User: Which surface does this minibinder cover? The target is a thioredoxin-like fold domain-containing protein from Lactobacillales.

Target: MDISVIKGNLVNDFNGIKIGSDAAPKRLIEFINLRCPYCKQWFEESYETLNQAVVEGKIQRIVKLLDKDKISLQRGNVMHEYISADPEKALIQIQQAFETQEIWQDFELEAVAEYAEKTLHFSQQANQSLQSEIRNEAEQANIKFVPTVILDDHIFDESISESTLKNYIAE

Starting binder: QPVANMSAEELLAEYKRHGTAFYERMLRSRGGREAAARLRAKLRELAGDDDDAFDDPEDVAQLFEQ

The two are predicted to dock like this:
């Protein structure tokens, strides 16, 4: 990923799902789409490290669900409508969405919504304004790829090693 | 052939055939994380300026329809 074009200073720390304390010294901001297989890799590989860092009060995690125009990723946009604003519930729902991604990843959009409601038992959210703001934010910051993760001055994707991630957290 | 020994082109061919099932098997294989990085770099090279290209198997299939 060419991070030289990303304007990290235009990414805010108030839009999204905030996991952990506002008092934490660092914000780990992640732009993801729930249909993206590389976002699933990032989420699964980082889960224990980030959870421990949150519990220890070292970071606040800010998840920005990024709606994308690409036909495949529009399925993720539908699933984003079903993620709760409550951070603890949202993290569980995101985990469930990624765990079942292989099932709904090729559904028509209406069938994704039905799957979210009838099988995952998620409830549709009134979050269109938030999703629009996150999309504008990514565009202004020139964030084109998912996942894009920002921690301090570091910008990275799913290819980061566990040891490097731990080092960045500990800085 | 183990994924650790596959070229980016060979990985792309398997990804086109099997999609995310291949991607997830690759990640669980010995050397699979490095192989995934090679495939991802190849996909980004093919994407050029298109920020959404090749995010999943459907995108890869579209490449070969052109």
């Amino acid at each position: 990923m060419d991070i030289s074009v990303i304007k990290g200073n235009l990414v805010n720390d108030f839009n999204g799902i905030k996991i952990g304390s506002d008092a934490a010294p660092k914000r780990l901001i992640e732009f993801i789409n729930l249909r993206c297989p590389y976002c699933k890799q990032w989420f699964e590989e980082s889960y224990e490290t980030l959870n421990q860092a949150v519990v220890e009060g070292k970071i606040q995690r800010i998840v920005k669900l990024l709606d994308k125009d690409k036909i495949s990723l529009q399925r993720g946009n539908v699933m984003h409508e079903y993620i709760s604003a409550d951070p603890e519930k949202a993290l569980i729902q995101i985990q469930q969405a990624f765990e079942t991604q292989e099932i709904w990843q090729d559904f028509e959009l209406e069938a994704v919504a039905e799957y979210a409601e009838k099988t995952l038992h998620f409830s549709q959210q009134a979050n269109q304004s938030l999703q629009s703001e996150i999309r504008n934010e990514a565009e202004q910051a020139n964030i084109k790829f998912v996942p894009t993760v920002i921690l301090d001055d570091h910008i990275f994707d799913e290819s980061i090693s566990e040891s490097t991630l731990k080092n960045y957290i500990a800085e | 052939q183990p994924v650790a020994n596959m070229s980016a082109e060979e990985l792309l061919a398997e990804y086109k055939r099997h999609g995310t099932a291949f991607y997830e098997r690759m990640l669980r294989s010995r050397g699979g994380r490095e192989a995934a990085a090679r495939l991802r770099a190849k996909l980004r090279e093919l994407a050029g300026d298109d920020d959404d290209a090749f995010d999943d198997p459907e995108d890869v299939a579209q490449l070969f329809e052109q």

Model: It covers a helical stretch bearing the target's P37, Y38, Q41 and E45, with neighbouring loops around K68, F145 and E158. All structures and outcomes here are computed predictions, not assay measurements. Each step is compared with the reference, the best design so far.

User: Binder Y15 hydrogen-bonds to target Y38, binder Y23 meets target Y38 and Q41, and loop residue D50 grazes target F145. Should I expect Y15W, Y23M and D50G to leave binding intact, or change it?

Model: Change it, much for the worse, in the prediction. No reliable pose emerges. Losing both tyrosine hydroxyls may matter, but the swaps cannot be separated.

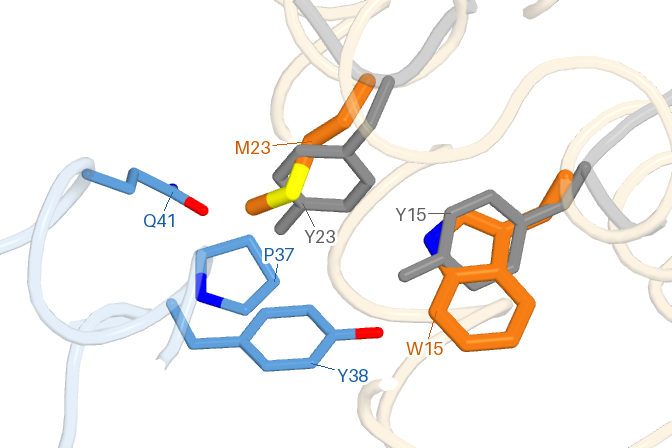
Y23M and Y15W near target P37, Y38 and Q41, with old side chains gray, new ones orange and target residues blue. Each close-up shows one of several predicted models, with close polar atoms joined by dashes; the description keeps to bonds found in a majority of the models.

User: Binder E24 pairs with target K40, near the like-charged E102. Binder R33, in helix 3, pairs with target E45 and hydrogen-bonds to the backbone of E158, S159 and I160. How should E24Q with R33I rank?

Model: Below the reference in predicted binding. Q24 rests against K40 and E102, and binder R28 gains a salt bridge to E102. I33 still touches E45 but cannot supply arginine's charge or hydrogen bonds, the likely cost.

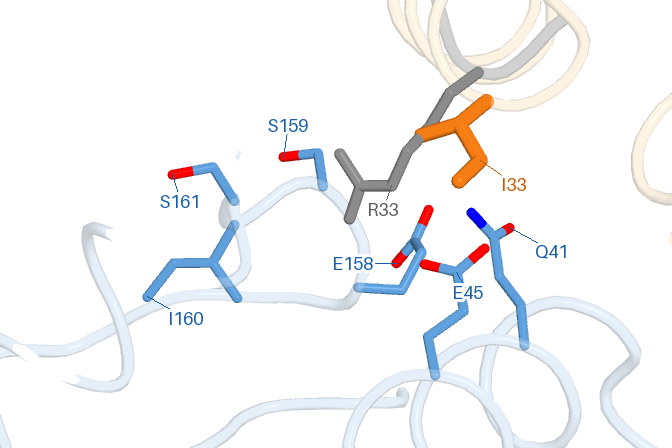
R33I beside target E45, E158, S159 and I160.

User: Binder D51, in the loop, pairs with target K68 and leans on K144. Does D51V, together with R33I, push affinity up or down?

Model: Sharply down, as modelled, with no dependable pose. Both swaps remove a salt-bridging charge, and those losses may compound.

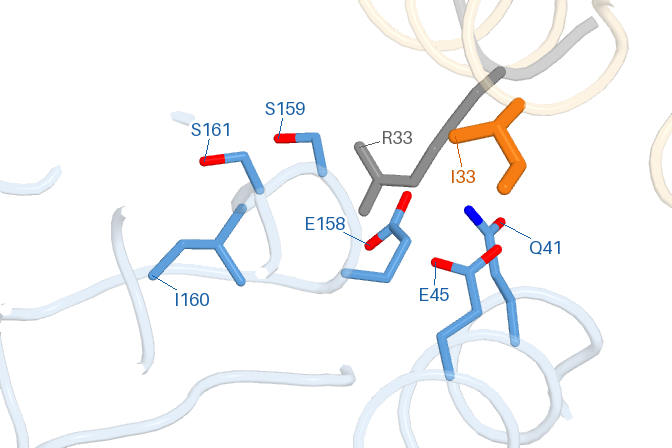
R33I near target Q41, E45 and E158.

User: Binder K16, in helix 1, has no lasting target contact, while loop residue D55 lies against target Y38. Would K16A with D55F be a step backward?

Model: No, a predicted step forward, and this becomes the reference. F55 nestles among target C36, P37, Y38, K70 and L73, while A16 stays out of contact. Binder D51 also gains target F145, and binder D56 pairs with K70. A phenyl ring probably suits this largely nonpolar patch better than a carboxylate, though K16A may contribute.

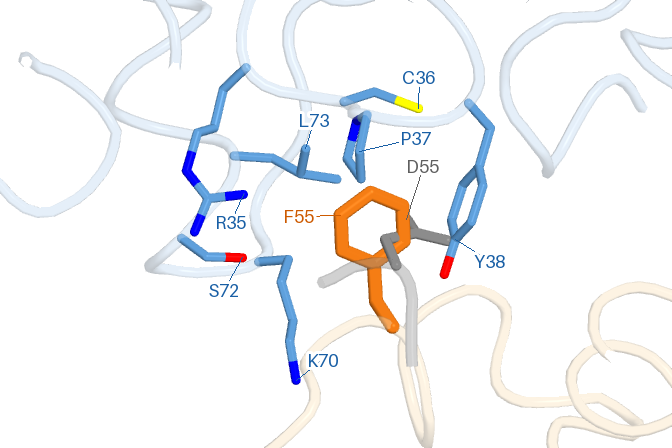
D55F among target C36, P37, Y38, K70 and L73.

User: Binder A47, in helix 3, makes no stable contact, and F55 occupies that patch. After A47F and F55S, does the binder attach better?

Model: No, it is predicted to attach less well. F47 finds no partner, and S55 retains only target Y38. Serine seems too small and polar to replace the ring.

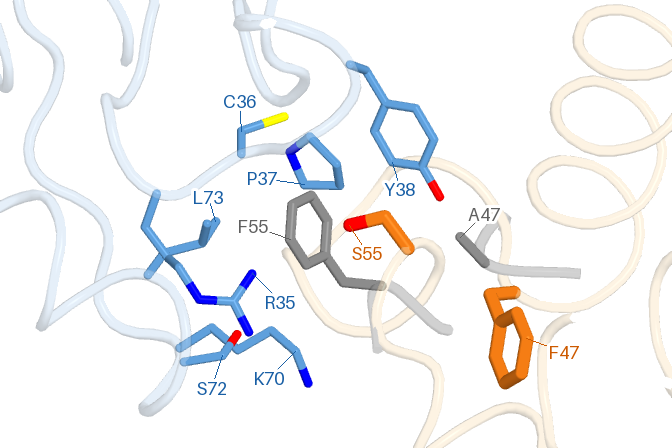
F55S and A47F, with target C36, P37, Y38 and L73.

User: Binder Y15 bonds to target Y38, and binder E24 to K40. In the binder loop, D56 pairs with target R35 and K70 and hydrogen-bonds to S72. Do Y15F, E24L and D56E sacrifice binding strength?

Model: Yes, much of the predicted strength. F15 only brushes Y38, L24 shifts to target Q41, and E56 keeps R35 and S72 but loses K70. Binder Y23 also trades Q41 for target E158. Several small disruptions may add up.

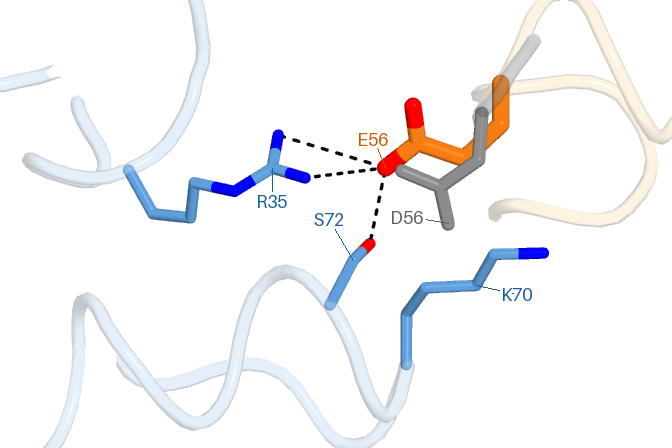
D56E beside target R35, K70 and S72.

User: Binder L27, in helix 2, rests on target Q41. Binder R40, in helix 3, lies against target Y38, bonds to the V146 backbone and pairs with E158. Should L27T with R40K change binding?

Model: Yes, predicted binding is far worse, with no convincing pose. Lysine keeps the charge but lacks arginine's flat, branched tip, which may be needed to reach these partners together. L27T could also be responsible.

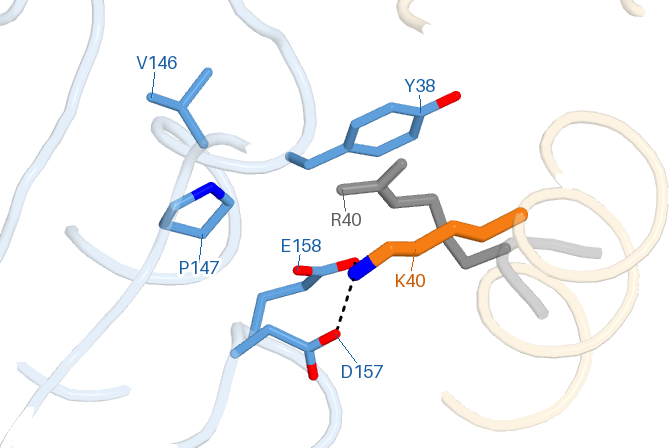
R40K near target Y38, V146 and E158.

User: Binder Y15 and F55 both contact target Y38, and F55 also covers the patch around C36. Where does Y15L with F55W rank?

Model: Below the reference, by prediction. L15 loses contact. W55 touches target R35, P37 and Y38 but gives up C36, K70 and L73, and binder D52 loses its backbone bond to K70. The larger ring may not fit the same recess.

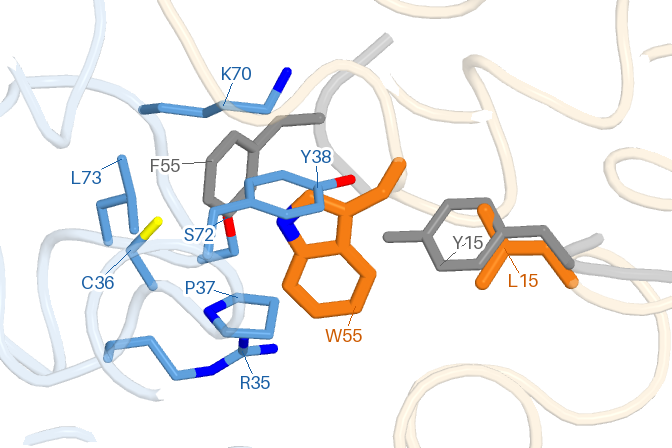
F55W and Y15L, with target R35, P37, Y38 and L73.

User: Binder A37, in helix 3, has no regular partner, whereas Y15 bonds to target Y38 and R33 to E45 and the backbone around E158. Do Y15L, R33L and A37L move affinity up or down?

Model: The computed affinity drops steeply, and the pose is uncertain. Leucine cannot reproduce the polar bonds of Y15 or R33, a plausible cause, while A37L's part is unknown.

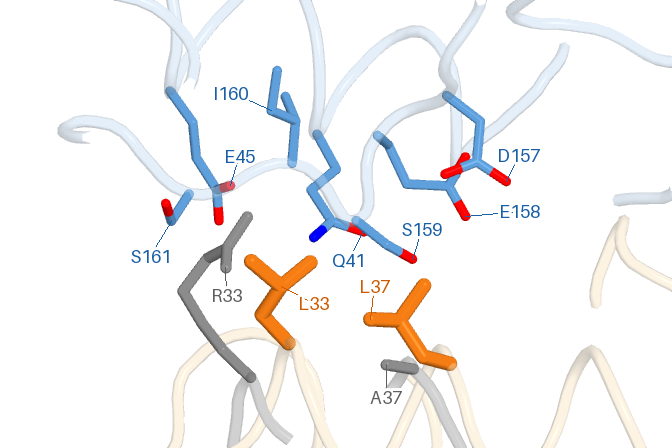
R33L and A37L overlaid on the reference pose, near target E45, E158 and I160.

User: Binder Y23, in helix 2, touches target Y38 and Q41, and binder R40 links Y38, V146 and E158. Would Y23D with R40Y be a step backward?

Model: Yes, predicted binding worsens greatly, leaving no trustworthy pose. Removing a positive charge and adding a negative one probably suits the acidic E158 region poorly.

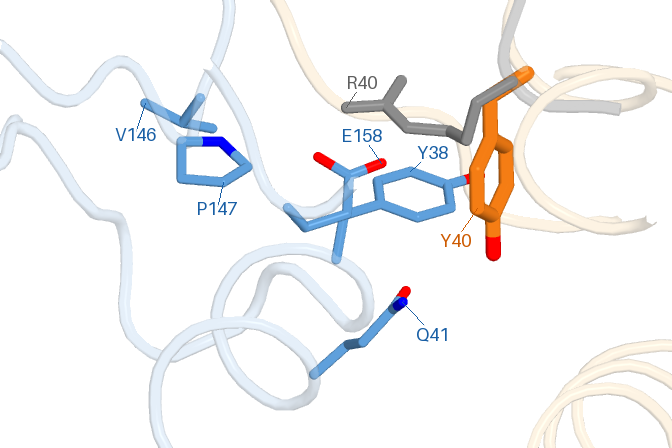
R40Y overlaid on the reference pose, near target Y38, V146 and E158.

User: Binder L27 touches target Q41, binder R44 in helix 3 touches M1 and pairs with D157, and loop residue G48 has no consistent contact. Does the binder attach better after L27I, R44M and G48Y?

Model: No, it is expected to attach far less well, and no pose is settled. Methionine cannot form the D157 salt bridge, and replacing glycine may strain the loop, but neither explanation is tested alone.

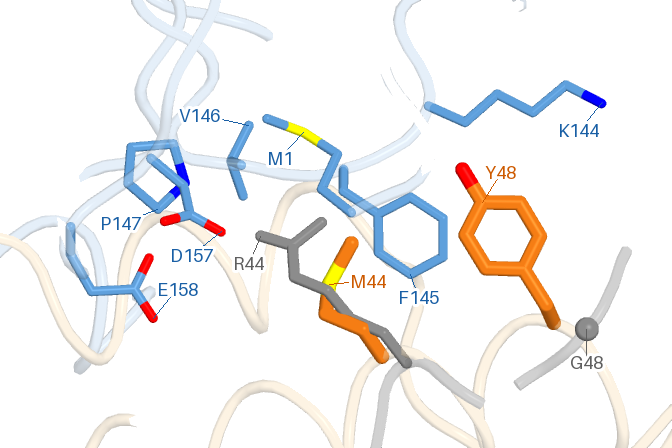
R44M and G48Y overlaid on the reference pose, near target M1, F145 and D157.

User: In helix 2, binder T20 touches target P37, and Y23 touches Y38 and Q41. Binder D51 now rests on target K144 and F145. Do T20W, Y23R and D51P sacrifice strength?

Model: No, predicted strength improves, making this the reference. W20 covers both P37 and Y38, while R23 and P51 keep their predecessors' contacts. Tryptophan's broad face may add packing and proline may steady the loop, though no swap earns separate credit. The gain comes despite binder Y15 losing its bond to Y38, and E24 and D56 their salt bridges to K40 and K70.

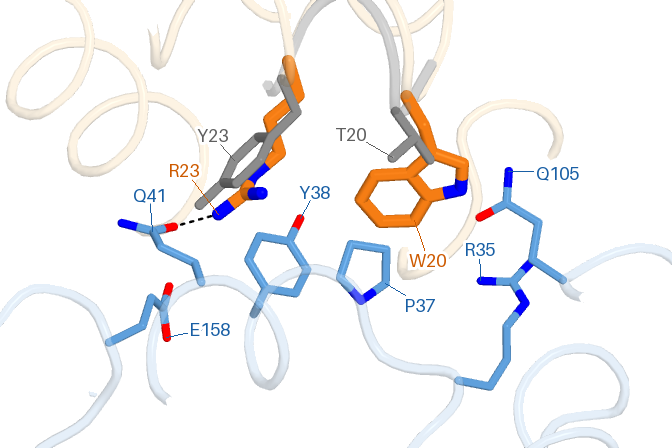
Y23R and T20W beside target P37, Y38 and Q41.

User: Binder R40 still links target Y38, V146 and E158, and D59 in helix 4 pairs with target K70. Should R40Q with D59N leave binding intact?

Model: No, the prediction is much worse. Q40 touches and hydrogen-bonds to Y38 but loses V146 and E158, and N59 scarcely reaches K70. Neutral amides cannot replace salt bridges, which probably explains the drop.

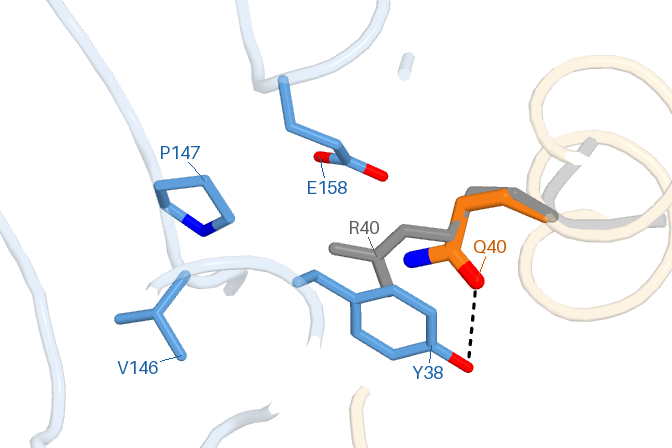
R40Q near target Y38, V146 and E158.

User: Binder R33 and R40 pair with target E45 and E158 respectively, and binder P51 sits on K144 and F145. How do R33K, R40E and P51V rank together?

Model: Far below the reference in the prediction, without a credible pose. E40 would face the like-charged E158, and lysine may not reproduce R33's backbone bonds. Valine's share is unclear.

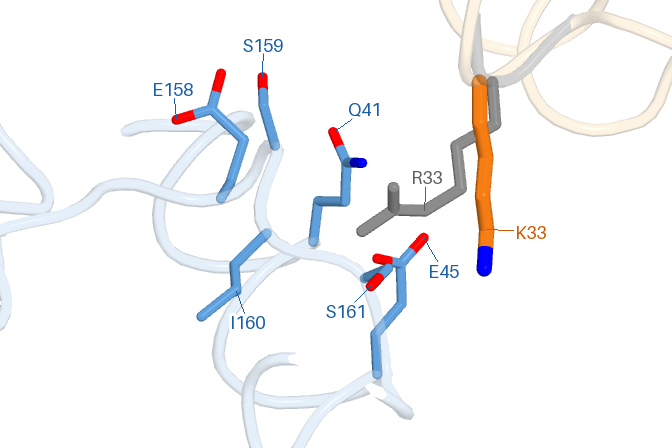
R33K overlaid on the reference pose, near target E45, E158, S159 and I160.

User: Binder loop residue D52 pairs with target K68 and bonds through its backbone to K70. Binder F55 now touches target C36, Y38 and L73. Do D52R and F55L send affinity up or down?

Model: Far down, as computed. R52 just skims K70, and L55 loses its hold, with binder F54 meeting Y38 and K70 instead. A positive charge beside target lysines and the missing ring probably rearrange the loop.

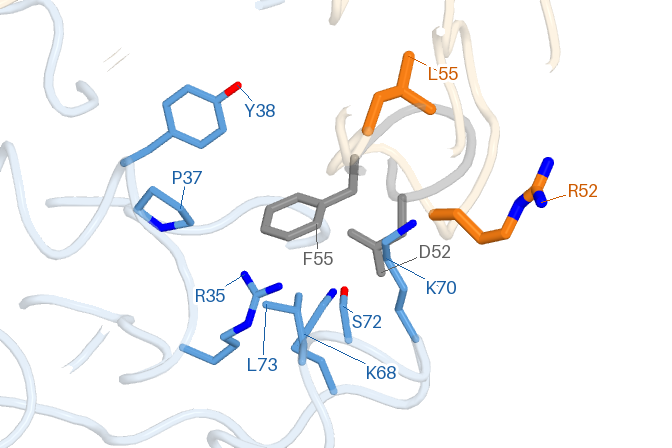
F55L and D52R near target Y38, K68, K70 and L73.

User: Binder R40 holds target Y38, V146 and E158, binder P51 meets K144 and F145, and binder D52 meets K68 and K70. Would R40M, P51G and D52E be a step backward?

Model: Yes, a large one in predicted binding. M40 keeps only Y38, and G51 hardly reaches its partners. E52 bonds to the backbone of target D69 and K70 but loses the K68 salt bridge. Binder R44 picks up E158, apparently too little to offset the lost charge pairs and packing.

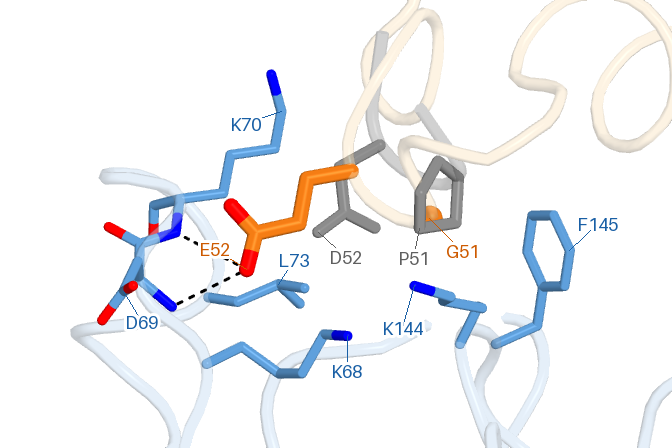
D52E and P51G near target K68, D69, K70, K144 and F145.

User: Which design comes out best, and what does this target want?

Model: The best carries K16A, T20W, Y23R, D51P and D55F. Its modelled interface is confident, and its predicted binding is far better than the start's.

Final binder: QPVANMSAEELLAEYARHGWAFRERMLRSRGGREAAARLRAKLRELAGDDPDAFFDPEDVAQLFEQ

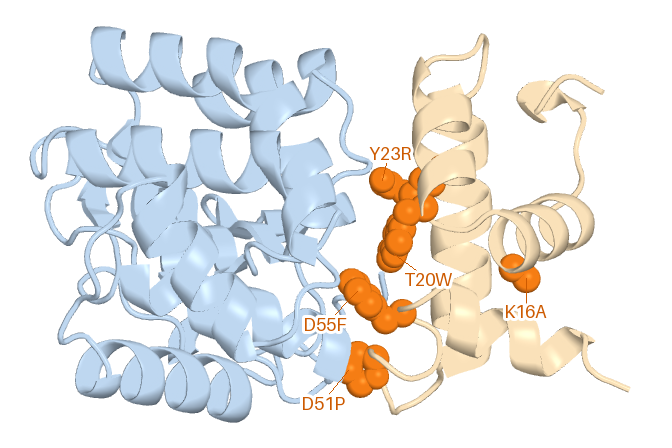
The final complex, target pale blue and binder pale orange, with side chains changed from the start as orange spheres.

The predictions favor arginines at binder positions 33, 40 and 44, facing target E45, E158 and D157, with R33 and R40 also bonding to backbone. Every variant replacing one fares worse, although always alongside other swaps, and R44 is tested only once.

Around target Y38, they favor phenylalanine at binder position 55 over aspartate, serine, leucine or tryptophan. W20, R23 and P51 are favored as a set, with L27 retained against target Q41. Binder aspartates 52, 56 and 59 complement target K68, R35 and K70.

They argue against removing or reversing these paired charges, and against assuming that lysine can stand in for arginine, or glutamate for aspartate.